# Mutating a minibinder against SpoVG

The target was the putative septation protein SpoVG from an Acidobacteriota bacterium.

Target sequence: MEITDVKVIPVEDEKLKAFVSIVFDQCFVVTDIKVIHGPKGLFVSMPSKKRKDGTFKDIAHPLNNQMRQYLEEKVLTVYRQQVAGQAPTPAAPPGGAAPSGSPQGSGGGAGPSSGPEQAPSS

Starting binder: SNAGGLSPEEIRELAEQIRNMMSEFIRIMRKGRQSARRIRRIIDFMRDTIRMVGLERELRKDFREFKRIAYRIIRAAEEREAQ

Folding the sequences together gives this model.
Amino acid sequence: MEITDVKVIPVEDEKLKAFVSIVFDQCFVVTDIKVIHGPKGLFVSMPSKKRKDGTFKDIAHPLNNQMRQYLEEKVLTVYRQQVAGQAPTPAAPPGGAAPSGSPQGSGGGAGPSSGPEQAPSS
Amino acid sequence: SNAGGLSPEEIRELAEQIRNMMSEFIRIMRKGRQSARRIRRIIDFMRDTIRMVGLERELRKDFREFKRIAYRIIRAAEEREAQ
Repeated sequence: MEITDVKVIPVEDEKLKAFVSIVFDQCFVVTDIKVIHGPKGLFVSMPSKKRKDGTFKDIAHPLNNQMRQYLEEKVLTVYRQQVAGQAPTPAAPPGGAAPSGSPQGSGGGAGPSSGPEQAPSS
Repeated sequence: SNAGGLSPEEIRELAEQIRNMMSEFIRIMRKGRQSARRIRRIIDFMRDTIRMVGLERELRKDFREFKRIAYRIIRAAEEREAQ
């Protein structure tokens, strides 16, 4: 099983850095993946859902550390590429000790009943 | 947009997941930190997500409301950038 597409939409926020979608083998998609800035740096959060008993359960997750690391590496590589045109965090003082993993976004369709309303710009 | 292969429960759960994504985007956009260009990309991303999961009809009203809110925020962002 291979990652065949990674879509990332970065956002400006202190903790939530991006929404991510992953496609496996061009035929299986996982959406609502996030890139999160935690105390140890960036990590990838799998989608989860709150159950009736108050616990959270991942909708999808890697079954082993090798798949988790593969997924994170792919996601954060795309994330970094997407933000390379912006100022990255200037403080990466320990050479190469980047808080890292990988980013991802998701795709979908638009079907507005009344077409896009224009932005308020003149 | 071939949600006909999903059970009613599966459709409901997937739609709820996508609605939660839209709510999170709205919360982030309301903080006023996103540029107009980024908000437009967020709209495209959500459109693509809804299309990919095949729930255009199920989420039509939700996405319409999402866009209405996002365009209002775009207007405010463009006014700030013009200042």

All structures and binding effects described here are model predictions, and experiments might show otherwise.

Step 1. Q34E/T49D increased predicted affinity and became the current lead. In the binder's loop, E34 kept the glutamine's packing against target V11 and E12 and its hydrogen bond to the E12 backbone. On helix 2, T49 had rested against target T31, whereas D49 hydrogen-bonded to target S21, a plausible gain from pairing a carboxylate with a hydroxyl. The pose also shifted: binder M21 reached target F19, and binder R38 lost its salt bridge to target E12.

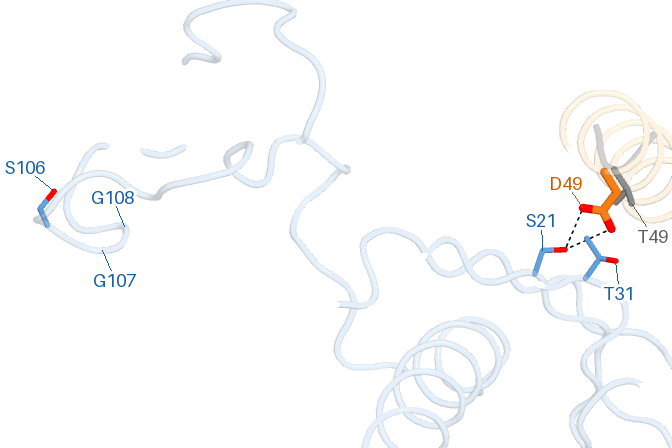
T49D near target S21 and T31, with the old side chain in gray, the new one in orange and target residues in blue. In every panel, a dashed line is a polar contact in that particular model; the description keeps to bonds found in a majority of the models.

Step 2. G4F/F25L/I73F was a better predicted binder and took over as the current lead. Only position 25, on helix 1, made steady contact with the target. Phenylalanine had spanned target I9, V11 and F19, while leucine touched just F19. Binder E24 gained packing on target L16, and binder R41 lost its packing on target I9. The smaller residue may have let the helix settle better, but the contacts offered no clear explanation.

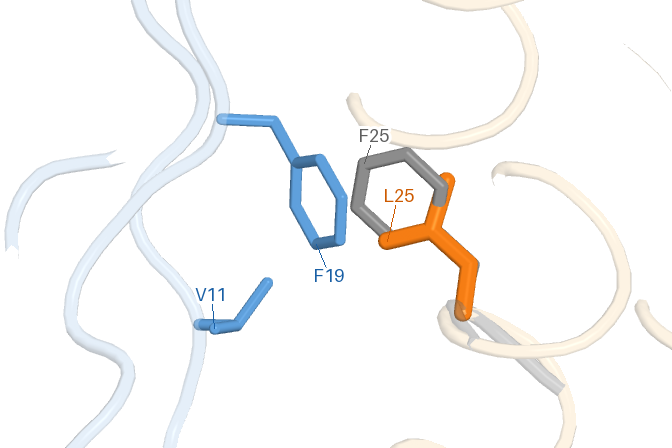
F25L beside target V11 and F19, with the old binder superposed on the new pose.

Step 3. M21Y/Y71N sharply decreased predicted affinity and was dropped. On helix 1, M21 had lain against target F19 and D32, but tyrosine kept only F19. Binder Q17 also lost target D32, and binder D49 lost a hydrogen bond it had been making to target T31. A rigid ring may fit here less well than flexible methionine, although Y71N, away from the interface, could have affected the fold.

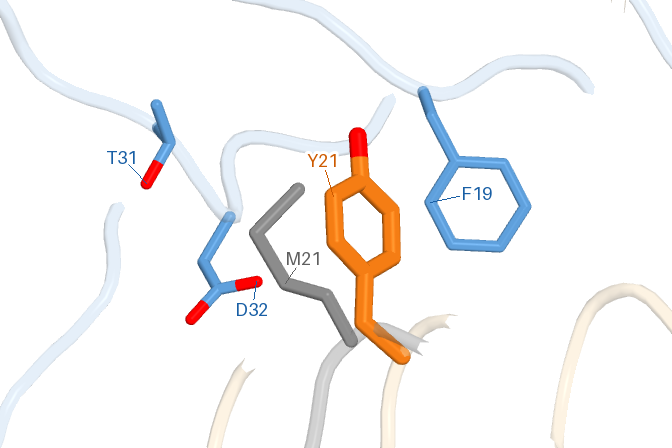
M21Y with target F19, T31 and D32.

Step 4. With E24Q/F45V, predicted binding was greatly reduced, and no reliable pose emerged. In the current lead, F45 on helix 2 covered target strand residues K7, V8, I9, F19 and V20, a surface that valine is probably too small to span. E24 on helix 1 packed against target L16 and F19 and formed a salt bridge with target K34, which neutral glutamine cannot do. Either loss could have been responsible.

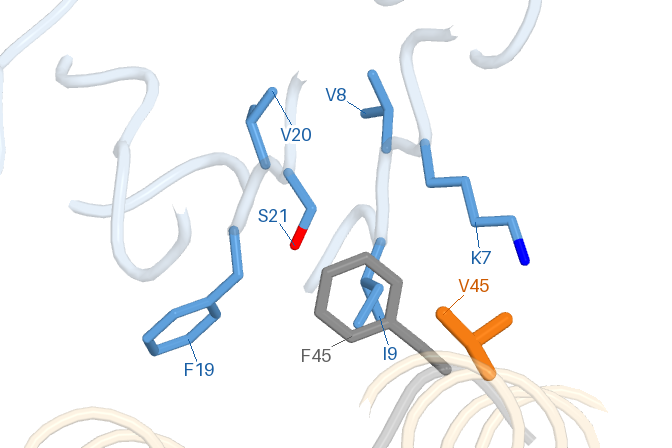
F45V among target K7, V8, I9, F19, V20 and S21.

Step 5. M21N/E24W/K31N/F45V was a far poorer predicted binder, and its placement was uncertain. Besides shrinking F45 again, it removed the charges that paired binder E24 with target K34 and binder K31 with target D13. It also put a short polar residue where M21 had packed on target F19 and D32.

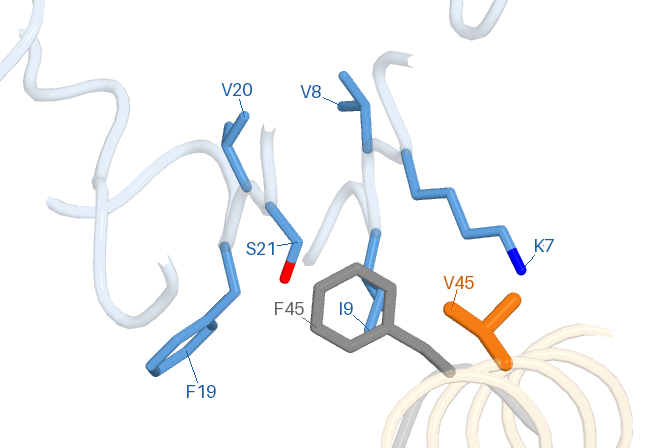
F45V and the target strand residues K7 to I9 and F19 to S21.

Step 6. M52I/V53T/K61R left predicted binding essentially unchanged, so the current lead stayed. On helix 2, I52 kept the methionine's contact with target V29 but lost target K7, which binder D48 picked up. T53 packed against target T31, which valine had only grazed, and position 61 made no steady target contact. This edge of the interface appeared tolerant of modest changes.

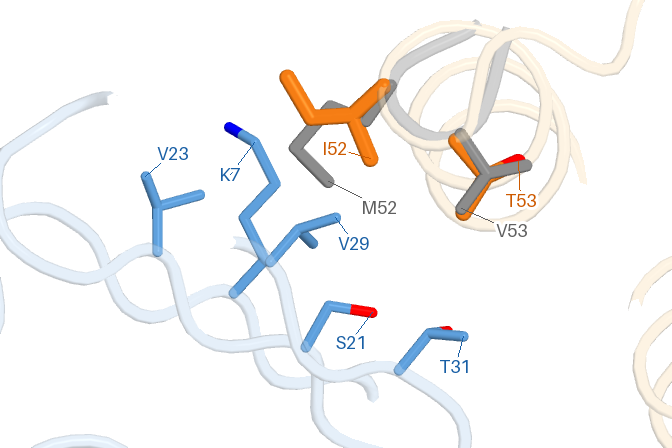
M52I/V53T near target K7, V29 and T31.

Step 7. R33Y/E34Y/R38F was computed to be strongly unfavorable. R38 on helix 2 had packed on target I9 and P10 and hydrogen-bonded to the P10 backbone and Q86. Phenylalanine, with no side-chain donor, retained only the I9 contact. In the loop, Y33 lost the packing on target E12, and Y34 kept the backbone hydrogen bond but no longer packed on target V11 or E12. New contacts from binder R41 and D48 evidently did not compensate.

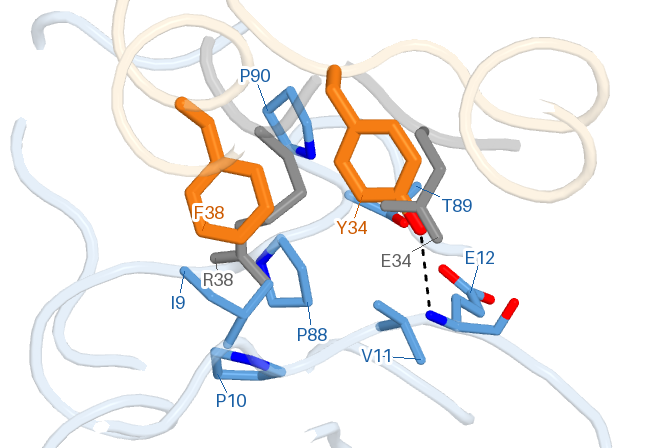
R38F and E34Y beside target I9, P10, V11 and E12.

Step 8. For Q17Y/R33K/R38W/R41Y, predicted affinity fell steeply, and the complex could not be modelled with confidence. Bulky rings replaced Q17, which had packed on target D32 and I59, and R41, which had only brushed target I9. Tryptophan probably could not reproduce the hydrogen bonds from R38 to the target P10 backbone and Q86, though the individual effects could not be separated.

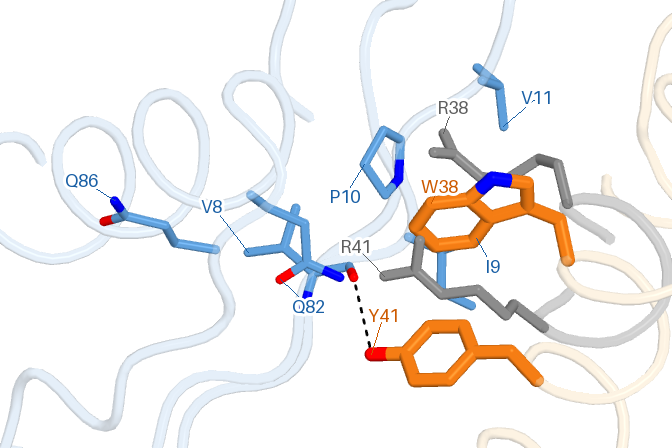
R38W/R41Y with target I9, P10, Q82 and Q86.

Step 9. Q17V/E24Y/R41G was expected to reduce affinity substantially. Y24 still packed on target L16 and F19 but could not form the salt bridge to target K34, suggesting that packing alone was not enough there. V17 kept target D32 and lost I59, and binder R38 lost its hydrogen bond to target Q86. Glycine at 41 may also have destabilized helix 2.

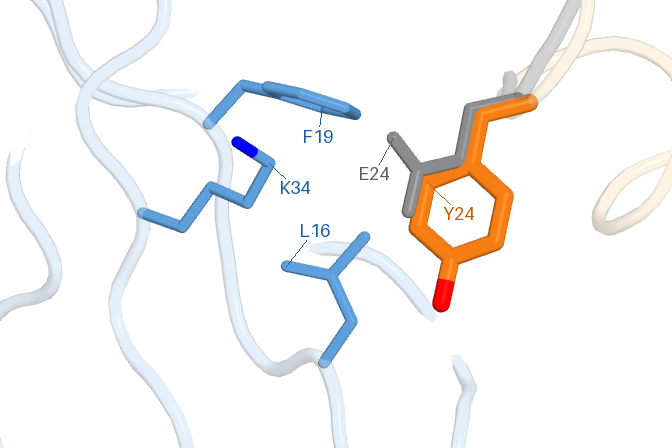
E24Y with target L16, F19 and K34.

Step 10. K31H/R38F/R41H/Y71H gave a much poorer predicted binder with no dependable pose. Histidine is shorter than lysine and mostly neutral, so it was unlikely to preserve the salt bridge from K31 to target D13. Phenylalanine again removed the hydrogen-bonding group of R38. Positions 41 and 71 had made little or no target contact.

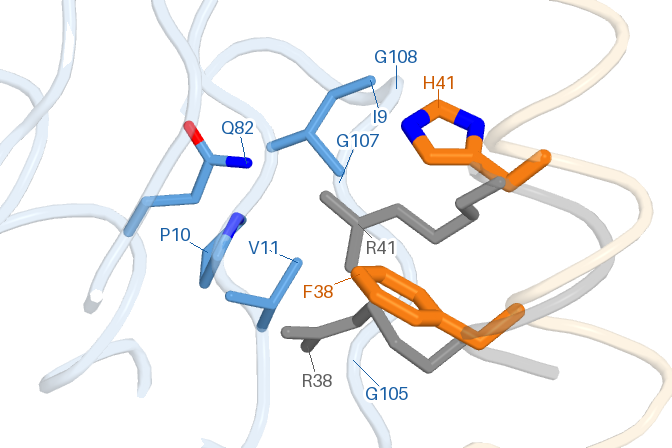
R38F/R41H near target I9, P10, V11 and Q82.

Step 11. I28F/R33Y/E34R markedly decreased predicted affinity, despite some new contacts. On helix 1, F28 added target D13 and F19 to the V11 and L16 that isoleucine had touched. R34 formed a salt bridge with target E12, but lost target V11 and the hydrogen bond to the E12 backbone, while Y33 hardly reached E12. Binder E24 also lost target L16, and binder R38 its hydrogen bond to the target P10 backbone. The larger residues may have displaced their neighbors.

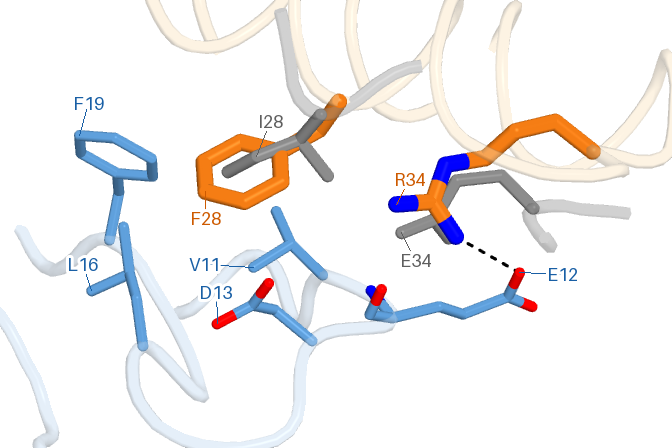
I28F and E34R with target V11, E12, D13, L16 and F19.

Step 12. E34D/D49T was computed to be highly unfavorable. The shorter D34 held on to target E12 but no longer reached V11. Restoring threonine at 49 gave up the hydrogen bonds to target S21 and T31, the pose shifted, and binder M52 lost target V29. Together with step 1, this suggested a benefit from D49, although position 34 changed both times.

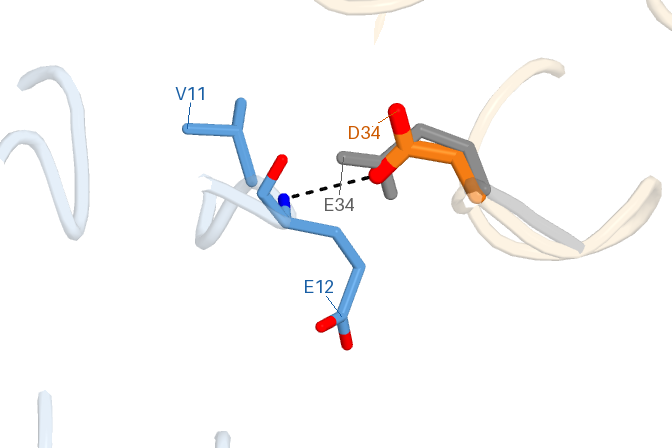
E34D beside target V11 and E12, with the old binder superposed on the new pose.

Step 13. After E24D/E34K/F45Q, predicted binding was severely reduced and the pose was unresolved. Glutamine put a polar amide on the largely hydrophobic patch that F45 had covered. D24 kept the negative charge but had less reach toward target K34, and K34 on the binder reversed the charge of a residue that had fitted against target V11 and E12.

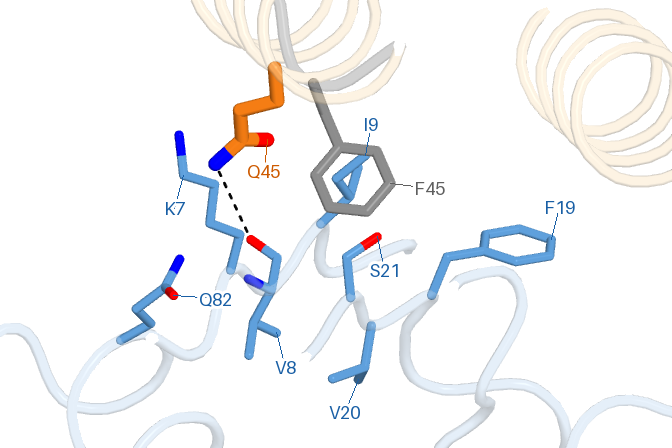
F45Q among target K7, V8, I9, F19 and V20.

Step 14. Q17E/L25P was a far poorer predicted binder. E17 lost the packing on target D32, perhaps through charge repulsion, and made only glancing contact with target K49 and I59. P25 still touched target F19, but proline tends to distort a helix. Consistent with a wider disturbance, binder E24 lost its salt bridge to target K34, and binder I42 and F45 lost target I9 and V8, respectively, though a few contacts formed elsewhere.

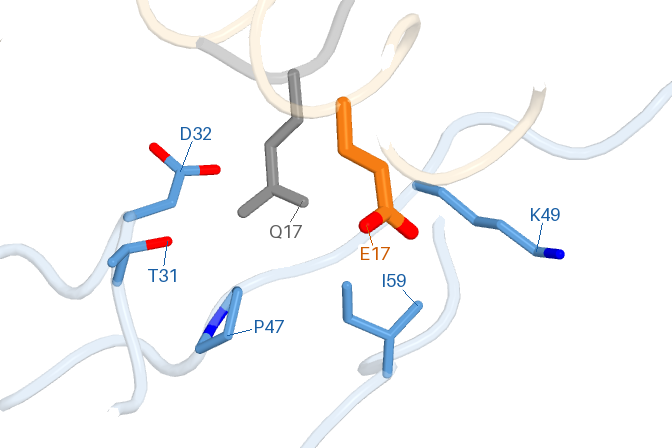
Q17E near target D32, K49 and I59.

Step 15. L25F/I42M/F45A/M52E caused a large decrease in predicted affinity and yielded no trustworthy pose. Alanine removed the ring of F45, the likeliest cause, since phenylalanine at 25 had been compatible with a defined pose earlier. The variant also altered I42, which had packed on target I9, and placed a charge where M52 had met target K7 and V29.

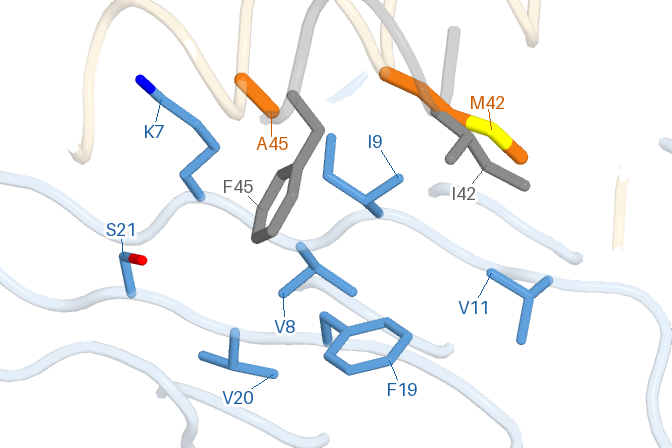
F45A/I42M with target K7, V8, I9, F19 and V20.

Step 16. I28Q/E34M/I42V/F45Y was expected to reduce affinity greatly, and the binder's position was again uncertain. Tyrosine kept the ring at 45 but added a hydroxyl that may have been hard to accommodate. Meanwhile, Q28 brought a polar group to target V11 and L16, and V42 offered less bulk to target I9. With position 34 changed too, tyrosine itself could not be judged.

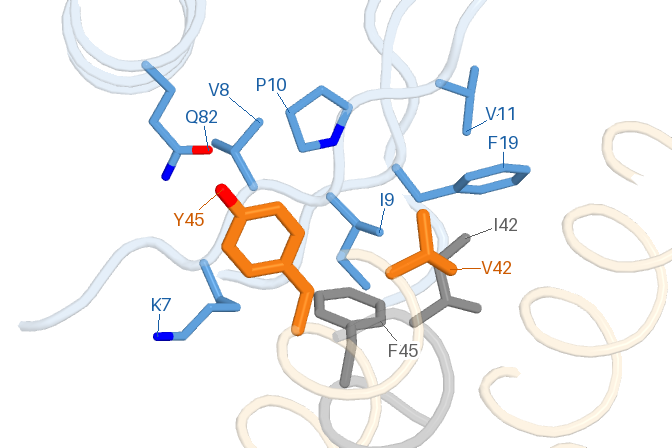
F45Y/I42V near target K7, V8, I9, V11 and F19.

Step 17. With L6M/E13D/R41M/K61R, predicted binding was improved, and this variant became the current lead. Binder D13 on helix 1 preserved the glutamate's salt bridge to target K49. M41 lightly touched target Q86 as well as I9, which arginine had also brushed, and positions 6 and 61 made no steady target contact. Removing a positive charge next to binder R38 may have helped, but the contacts changed too little to explain the gain.

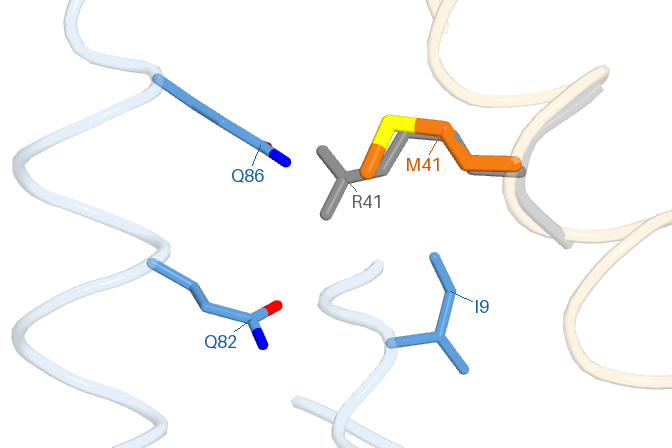
R41M with target I9, Q82 and Q86.

Step 18. M21R/E24D/R38I/D49K was computed to be very unfavorable, gave no convincing pose and was discarded. It put a charge where M21 had packed on target F19 and shortened the partner of target K34. It also removed the hydrogen bond from binder R38 to target Q86, and replaced D49, an acceptor for the target S21 and T31 hydroxyls, with a long positive side chain.

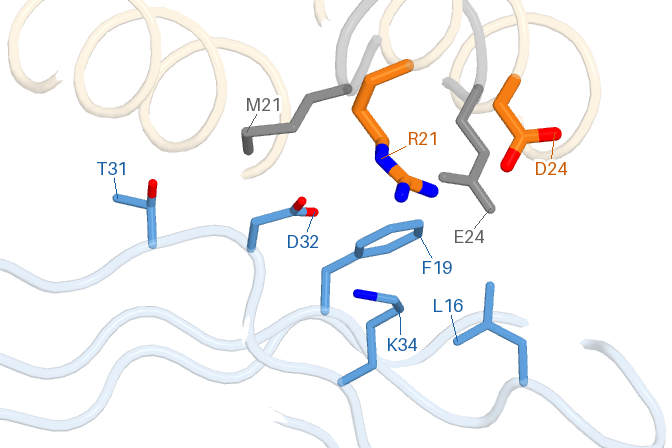
M21R/E24D with target L16, F19, D32 and K34.

The best design overall came from step 17 and carried the mutations of steps 1, 2 and 17: G4F/L6M/E13D/F25L/Q34E/R41M/T49D/K61R/I73F. It was a far better predicted binder than the starting design, and its interface was modelled with confidence.

Final binder: SNAFGMSPEEIRDLAEQIRNMMSELIRIMRKGRESARRIRMIIDFMRDDIRMVGLERELRRDFREFKRIAYRFIRAAEEREAQ

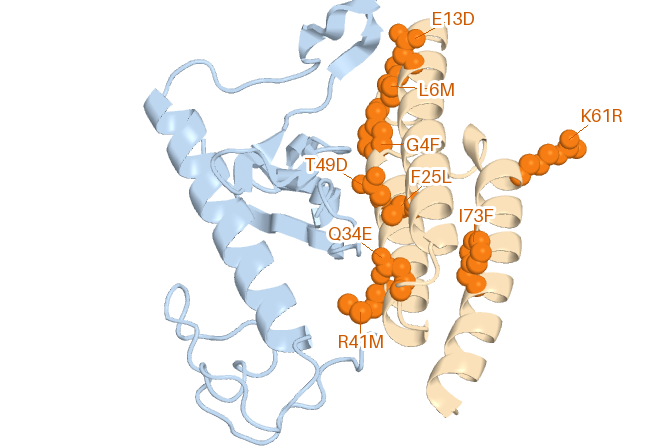
The final complex, with the target in pale blue, the binder in pale orange and side chains that differ from the start as orange spheres.

Because mutations always came in groups, the preferences of individual positions are inferences. The predictions favor a hydrophobic center on the target's strands, with binder F45 across target K7, V8, I9, F19 and V20. Every variant that replaced this phenylalanine lost a defined pose. Around it, they favor aliphatic side chains: binder M21 and L25 on target F19, I28 on target V11 and L16, and I42 on target I9.

At the rim, the predictions favor polar residues of the right length and charge. Binder E24 paired with target K34, binder D13 with target K49, and binder R27, K31 and R33 with the acidic target loop from E12 to E14. Binder Q17 packed on target D32, E34 hydrogen-bonded to the target E12 backbone, R38 to target Q86, and D49 to target S21 and T31. Binder positions 13, 41, 52 and 53 tolerated some change.

The predictions argue against small or polar residues at binder position 45, aromatic rings at 21, 24, 28 or 38, shorter acids at 24 or 34, and proline or glycine within the contacting helices. New contacts were a poor trade when they came at the expense of the established packing and hydrogen bonds.